# Substitutions in a minibinder against a Diversispora ACB domain

A phenylalanine on a loop stands out in this otherwise mostly helical site, where tyrosines lie among several lysines. The target is an ACB domain-containing protein from Diversispora, possibly a single domain of it, and the binder is a 68-residue minibinder. All structures and binding changes here are computed, and none has been checked by measurement.

Target sequence: MAQDLFKQAGDNFTALVSSANVSNEDQLKAYGWYKQATVGDASSTRPTGLFSKETAKWDAWFERKGKSQDEAKQEYINWVNELRVKYA

Starting binder: SILNHPLVEDEQLDEVLFILMQIDMNRDRLSRSSDRRDRRAYRRRVARAERKLARVLRRIVREVAAKQ

Predicted complex (target, then binder):
């Protein structure tokens, strides 16, 4: 089971993107930390067949390669907290 | 894919990207949860996002067709 703080950060992010116009850049950073936290390292093979912007998802995840899942959970929590202040 | 069509606008691609991120993250949350209430919520979020994606893609197809 994920830590309560990590789960709460996910719920807070969901609420934030429902109520504010969070930029794609800020969402991609949250996505990157989230994937590193839940899955671990992205594949070293950049995907093909995606539309032009969809590779940004993989890029955001791949940028965090090598961070432990526990480190990534904390970074996700920290980033969501920062976003809640930025879009208050 | 219609999303690679040169007449699709950058803002439309951003909208699709946002929806795809939400689907991926909520599917991950669903796969990792054993709590029945949480699983129901994640499934509902995925289903809502998938319906929105379908609507957005249909709109993009129509708008691209109208430009040709």

The binder's first helix runs from target Phe51 and Lys53, past target Tyr31, to target Tyr34 and Lys35. Its second helix reaches target Lys7, Asp11 and Thr14. Each step alters the reference, meaning the best design so far, and its substitutions are kept only if predicted binding improves.

## M21S and D38K

What is your best estimate: do M21S and D38K strengthen, weaken or preserve binding?

They weaken it greatly, by this estimate. Binder Met21 lies against target Gln27, Leu28, Tyr31 and Lys57, while binder Asp38 forms a salt bridge with target Lys7. The variant cannot be placed reliably, but serine probably leaves a hollow, and lysine would set two positive charges together.

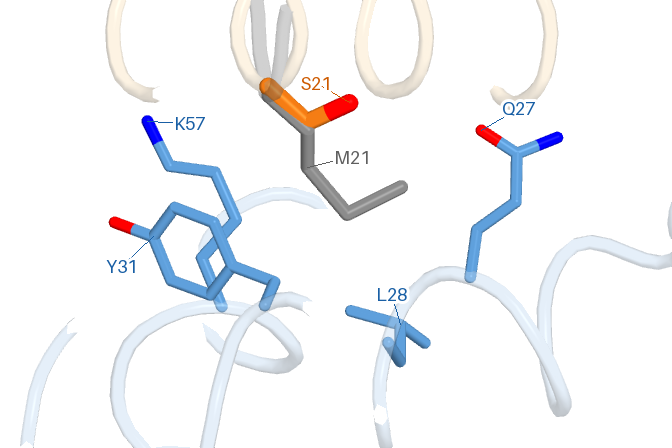
M21S laid onto the earlier pose beside target Gln27, Leu28, Tyr31 and Lys57, with the old side chain gray, the new one orange and target residues blue. Only one of the repeated predictions is pictured each time, with dashes for its possible hydrogen bonds; a bond that most other predictions lack is treated as absent in the text.

## L13Y and R29H

Is the variant with L13Y and R29H predicted to bind less well than the reference?

Yes, its predicted binding is much weaker. Binder Leu13 rests on target Phe51 and Lys53, and binder Arg29 pairs with target Asp11 and hydrogen bonds to nearby backbone. No dependable pose emerges. Tyrosine may crowd the target's loop, or histidine may fit poorly in arginine's place.

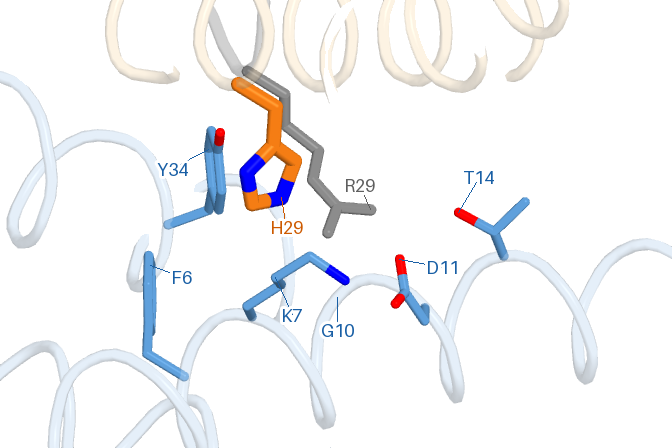
R29H with target Lys7, Gly10, Asp11 and Tyr34.

## L13Q, M21I and V56A

Where does the variant with L13Q, M21I and V56A stand?

About level with the reference in predicted binding. Binder Gln13 keeps leucine's partners, and Ile21 keeps methionine's except target Gln27, suggesting that both are adequate replacements. Binder position 56 has no lasting target contact either way. Elsewhere, binder Asn4 gains a hydrogen bond to the backbone of target Ser52, while binder Asp24 loses its salt bridge with target Lys35.

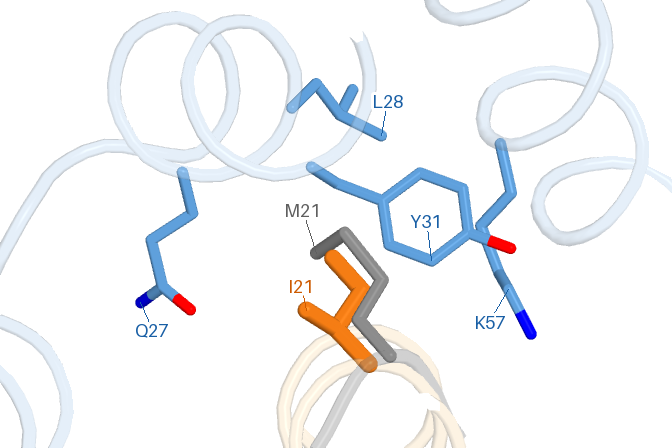
M21I with target Gln27, Leu28, Tyr31 and Lys57.

## D14E and D28R

If D14E and D28R were made, would the binder lose grip?

Yes, its predicted grip loosens sharply, leaving no trustworthy pose. Binder Asp14 engages target Asn24 and Lys53, and binder Asp28 bonds to target Lys35 and Thr38. Arginine would plausibly repel that Lys35, although glutamate's extra length may also matter.

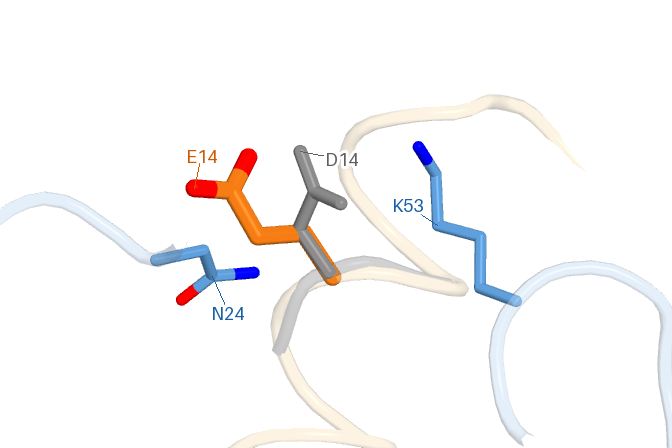
D14E laid onto the earlier pose beside target Asn24 and Lys53.

## M21Y and R32T

Do you estimate that M21Y and R32T strengthen, weaken or preserve binding?

They are predicted to weaken it severely. Of methionine's partners, binder Tyr21 retains only target Tyr31, which binder Met25 now stops touching. Binder Thr32 gives up arginine's contact with target Thr38. The rigid aromatic ring seems ill suited to a space that methionine can bend into, though its effect is not isolated.

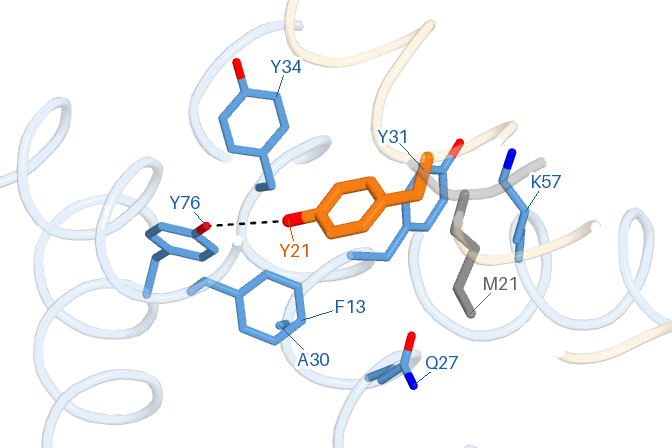
M21Y with target Gln27, Tyr31, Tyr34 and Lys57.

## D14N, R29A and D38S

Should the variant with D14N, R29A and D38S be expected to bind less well than the reference?

No, it is predicted to bind better, and it becomes the reference. Binder Asn14 stays against target Asn24 and hydrogen bonds to target Lys53. Binder Ala29 and Ser38 only graze target Tyr34 and Lys7, respectively. Each substitution removes a salt bridge, so the contacts do not readily explain the gain. Exposed charge pairs may be worth little here, since water competes for them.

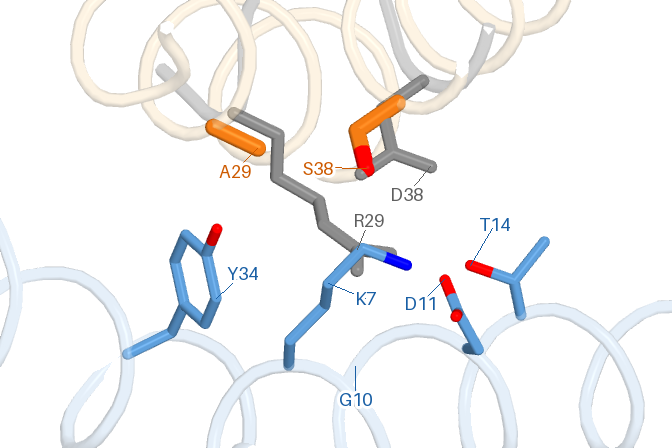
R29A and D38S with target Lys7, Asp11 and Tyr34.

## L13Q and F18L

Where do L13Q and F18L leave the binder?

Ahead of the reference, as modelled, so both are carried forward. Binder Gln13 still lies on target Phe51 and Lys53 and adds a hydrogen bond to target Ser52, whose backbone now bonds to binder Asn4. Binder Leu18 meets target Asn24 and Gln27, as phenylalanine did. The added polar bonds or the smaller side chain could be responsible.

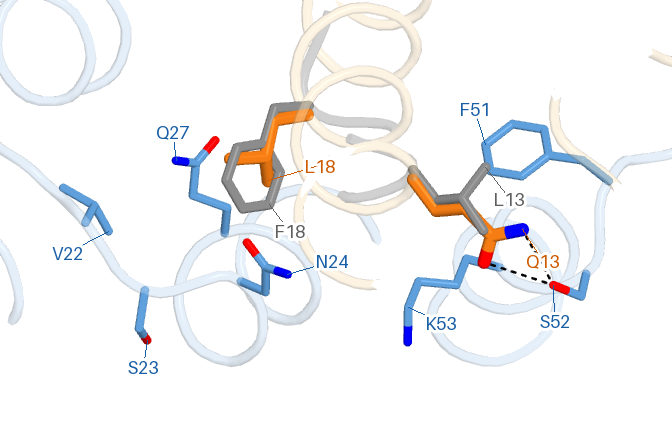
L13Q and F18L with target Asn24, Gln27, Phe51, Ser52 and Lys53.

## M21Q and M25W

Would M21Q and M25W cost the binder some grip?

Yes, a much looser grip is expected, and the pose becomes uncertain. The two methionines flank target Tyr31, with binder Met25 also touching target Phe13 and Tyr34. Glutamine brings a polar amide into this packing, and tryptophan may be too bulky among the rings.

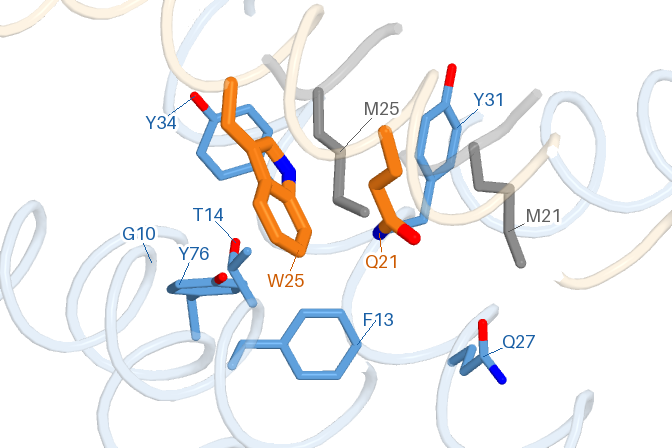
M21Q and M25W with target Phe13, Gln27, Tyr31 and Tyr34.

## L3I, L18M and Y42M

By your estimate, what do L3I, L18M and Y42M do to binding?

They weaken it, according to the prediction. Binder Ile3 and Met18 keep their predecessors' partners, and binder Met42, like tyrosine, only brushes the target. Hydrogen bonds from binder Asn4 to target Ser52 and binder Asn14 to target Asn24 disappear, though Asn14 gains one to target Lys53. A shift in seating is possible, but no single substitution can be blamed.

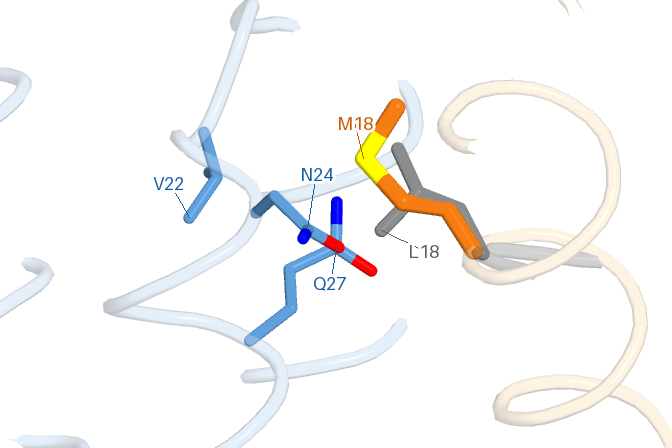
L18M with target Val22, Asn24 and Gln27.

## Q13L and L18M

Are Q13L and L18M expected to reduce binding?

No, comparable binding is expected, and the reference stays. Binder Leu13 keeps the loop packing but cannot hydrogen bond to target Ser52 through its side chain. Binder Met18 touches target Gln27 but leaves Asn24. The Ser52 bond thus appears dispensable, and the previous setback may owe more to binder position 3 or 42.

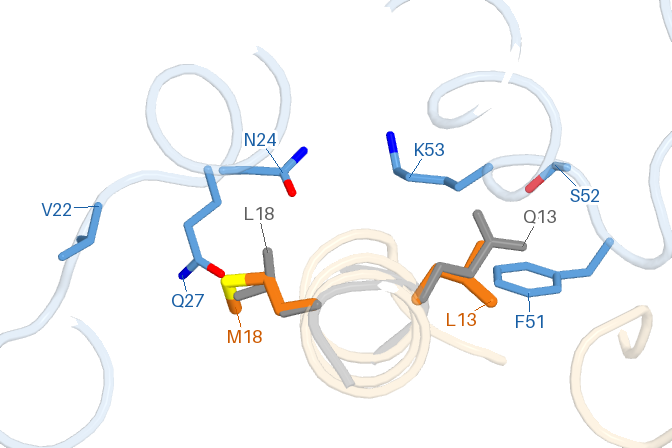
Q13L and L18M with target Asn24, Gln27, Phe51 and Ser52.

## D10E and M21I

How does the variant with D10E and M21I compare with the reference?

It is computed to be roughly level, so neither is kept. Binder Glu10 preserves the salt bridge with target Lys53, and binder Ile21 reaches all of methionine's partners. Isoleucine is again tolerated, suggesting that a medium-sized, nonpolar side chain is what suits this position.

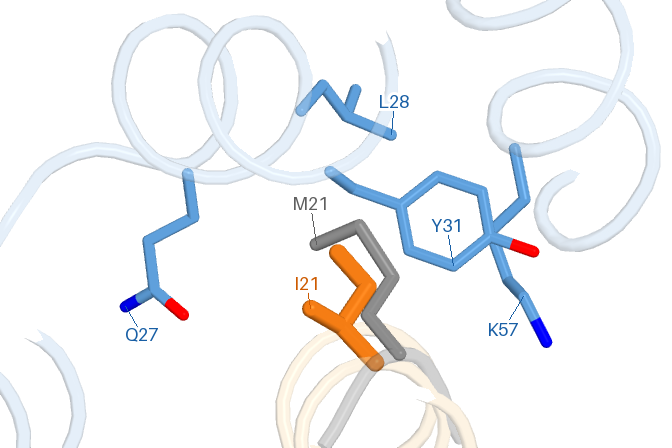
M21I among target Gln27, Leu28, Tyr31 and Lys57.

## L3S, D10H and L18F

With L3S, D10H and L18F, would the binder's hold slip?

Yes, substantially, in the model. Binder Ser3 trades leucine's packing against target Phe51 for a hydrogen bond to target Lys53, and binder Asn4 and Gln13 also leave that ring. Binder His10 loses aspartate's salt bridge, while binder Phe18 keeps leucine's partners and adds target Ser23. Disruption around the target's loop is the likeliest cause.

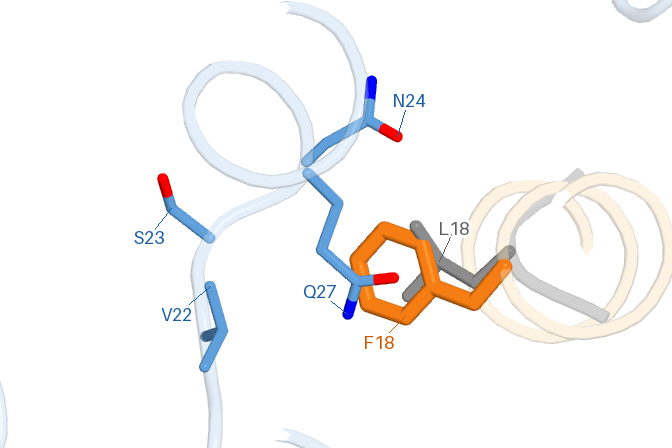
L18F with target Val22, Ser23, Asn24 and Gln27.

## Q22N and D28P

Would you estimate stronger, weaker or unchanged binding for Q22N and D28P?

Weaker, by this estimate. Binder Gln22 only skims the target, and the shorter asparagine makes no lasting contact. Binder Pro28 loses aspartate's salt bridge with target Lys35 and hydrogen bond to target Thr38. That loss probably matters more, and proline can also distort a helix.

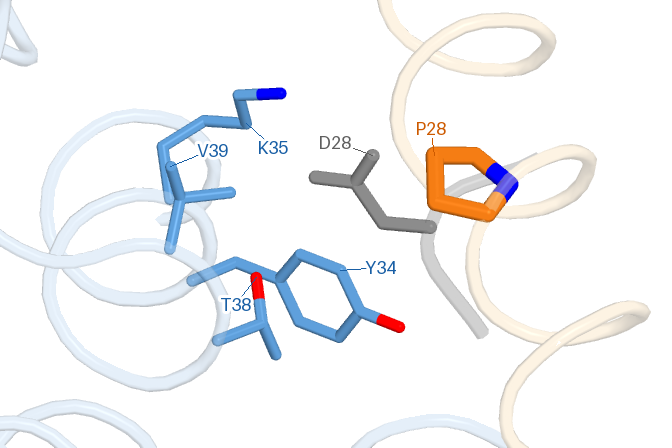
D28P with target Tyr34, Lys35, Thr38 and Val39.

## L3M and Y42W

Is the variant with L3M and Y42W expected to bind less well?

Yes, it is predicted to bind more weakly. Binder Met3 rests on target Phe51 as leucine did, and binder Trp42 remains at the fringe, near target Asp11. The contacts leave the decline unexplained. Binder positions 3 and 42 have again changed together, so their effects cannot be separated.

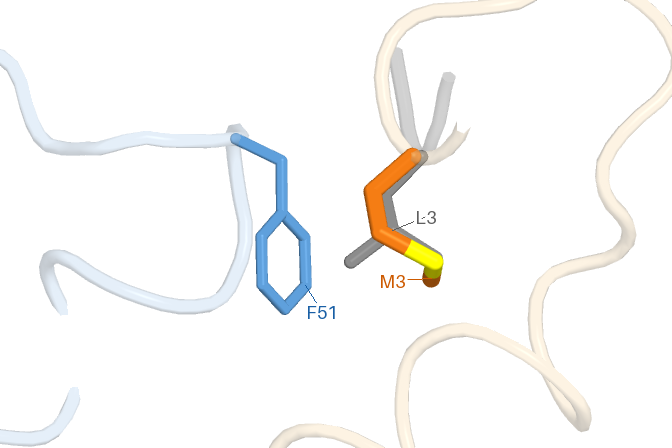
L3M with target Phe51.

## N14L, Q22L and M25W

Where would you place the variant with N14L, Q22L and M25W?

Far behind the reference in predicted binding, with no reliable pose. Leucine cannot reproduce the hydrogen bond from binder Asn14 to target Asn24, whereas binder Gln22 has little contact to lose. Both variants carrying Trp25 fare badly, which fits crowding among the target's rings, although neither tests it alone.

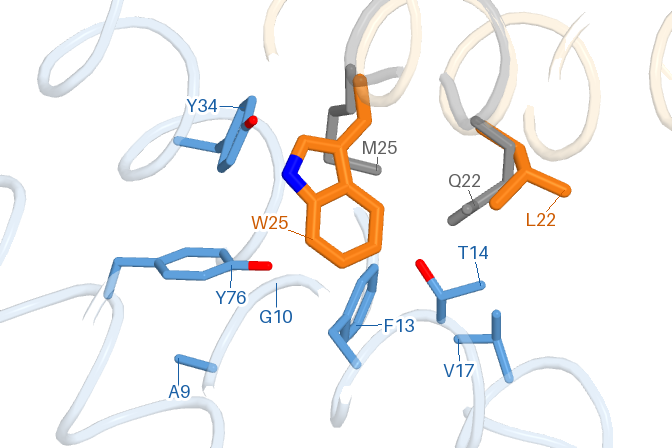
M25W and Q22L laid onto the earlier pose beside target Phe13, Val17, Tyr34 and Tyr76.

## R32V and R45I

If R32V and R45I were made, would the grip loosen?

No, it is predicted to tighten, and both join the reference. Binder Val32 gives up contact with target Thr38 but removes a positive charge near target Lys73. Binder Ile45 stays on target Thr14 without arginine's salt bridge to target Asp11. Binder Met25 now reaches target Tyr76, and binder Ser38 hydrogen bonds to target Lys7. Less repulsion from this lysine-rich surface may let the binder settle better.

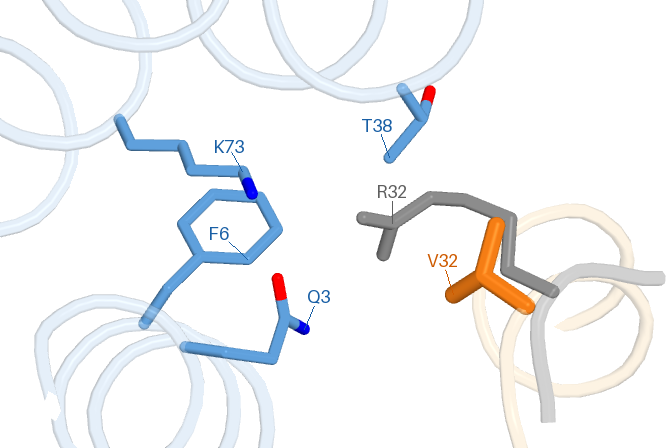
R32V with target Gln3, Phe6, Thr38 and Lys73.

## L18H and M21H

What is your estimate of binding after L18H and M21H?

Far weaker, by this estimate, and no convincing pose is found. Binder Leu18 and Met21 both lie against target Gln27, with methionine extending to target Tyr31. Rigid, polar histidines probably replace these nonpolar chains poorly.

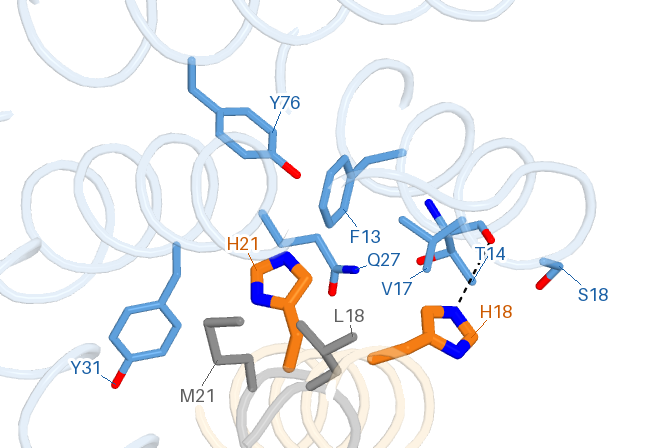
M21H and L18H with target Phe13, Val17, Gln27 and Tyr31.

## Q22E and D28G

Would one anticipate a drop in binding with Q22E and D28G?

Yes, a large drop is predicted. Binder Glu22 loses glutamine's contact with target Val17. Binder Gly28 merely grazes target Tyr34 and gives up the bonds to target Lys35 and Thr38. As with arginine and proline here, losing aspartate is a plausible cause, and glycine may also loosen the helix.

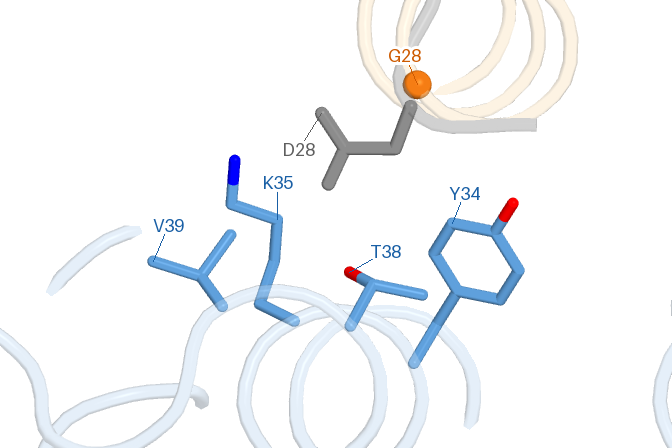
D28G with target Tyr34, Lys35, Thr38 and Val39.

## The resulting design

Which design comes out best?

It is the one carrying L13Q, D14N, F18L, R29A, R32V, D38S and R45I. It is predicted to bind far better than the starting binder, and its interface is modelled with confidence.

Final binder: SILNHPLVEDEQQNEVLLILMQIDMNRDALSVSSDRRSRRAYRRIVARAERKLARVLRRIVREVAAKQ

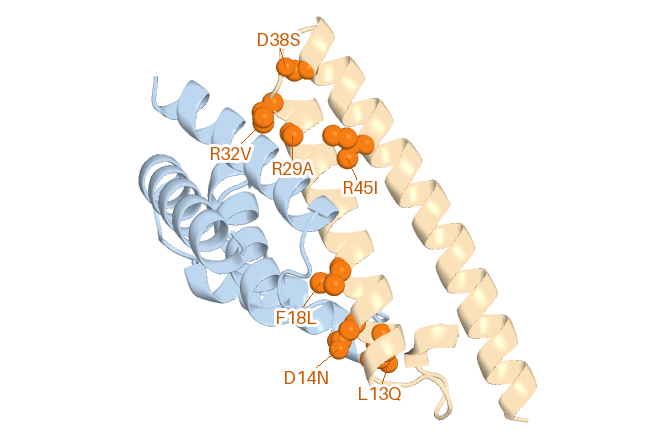
The whole final complex, with the target pale blue, the binder pale orange and side chains that differ from the start as orange spheres.

## What does this target want from a binder?

The predictions favor a helix with a nonpolar center and well-placed acids, though every preference is inferred from substitutions made in groups. Binder positions 21 and 25 form that center around target Tyr31. Methionine or isoleucine suits 21, and methionine suits 25.

At the target's loop, the favored designs cover Phe51 with binder Leu3, Val16, Leu20 and either glutamine or leucine at 13. Aspartate or glutamate at binder position 10 pairs with target Lys53, while binder Asn14 and Leu18 meet target Asn24. Farther along, binder Asp24 and Asp28 pair with target Lys35. At binder positions 29, 32, 38 and 45, the predictions favor smaller, uncharged residues, even at the cost of salt bridges.

They disfavor serine, glutamine, histidine or tyrosine at binder position 21, tryptophan at 25, the loss of Asp28, and changes that uncover target Phe51.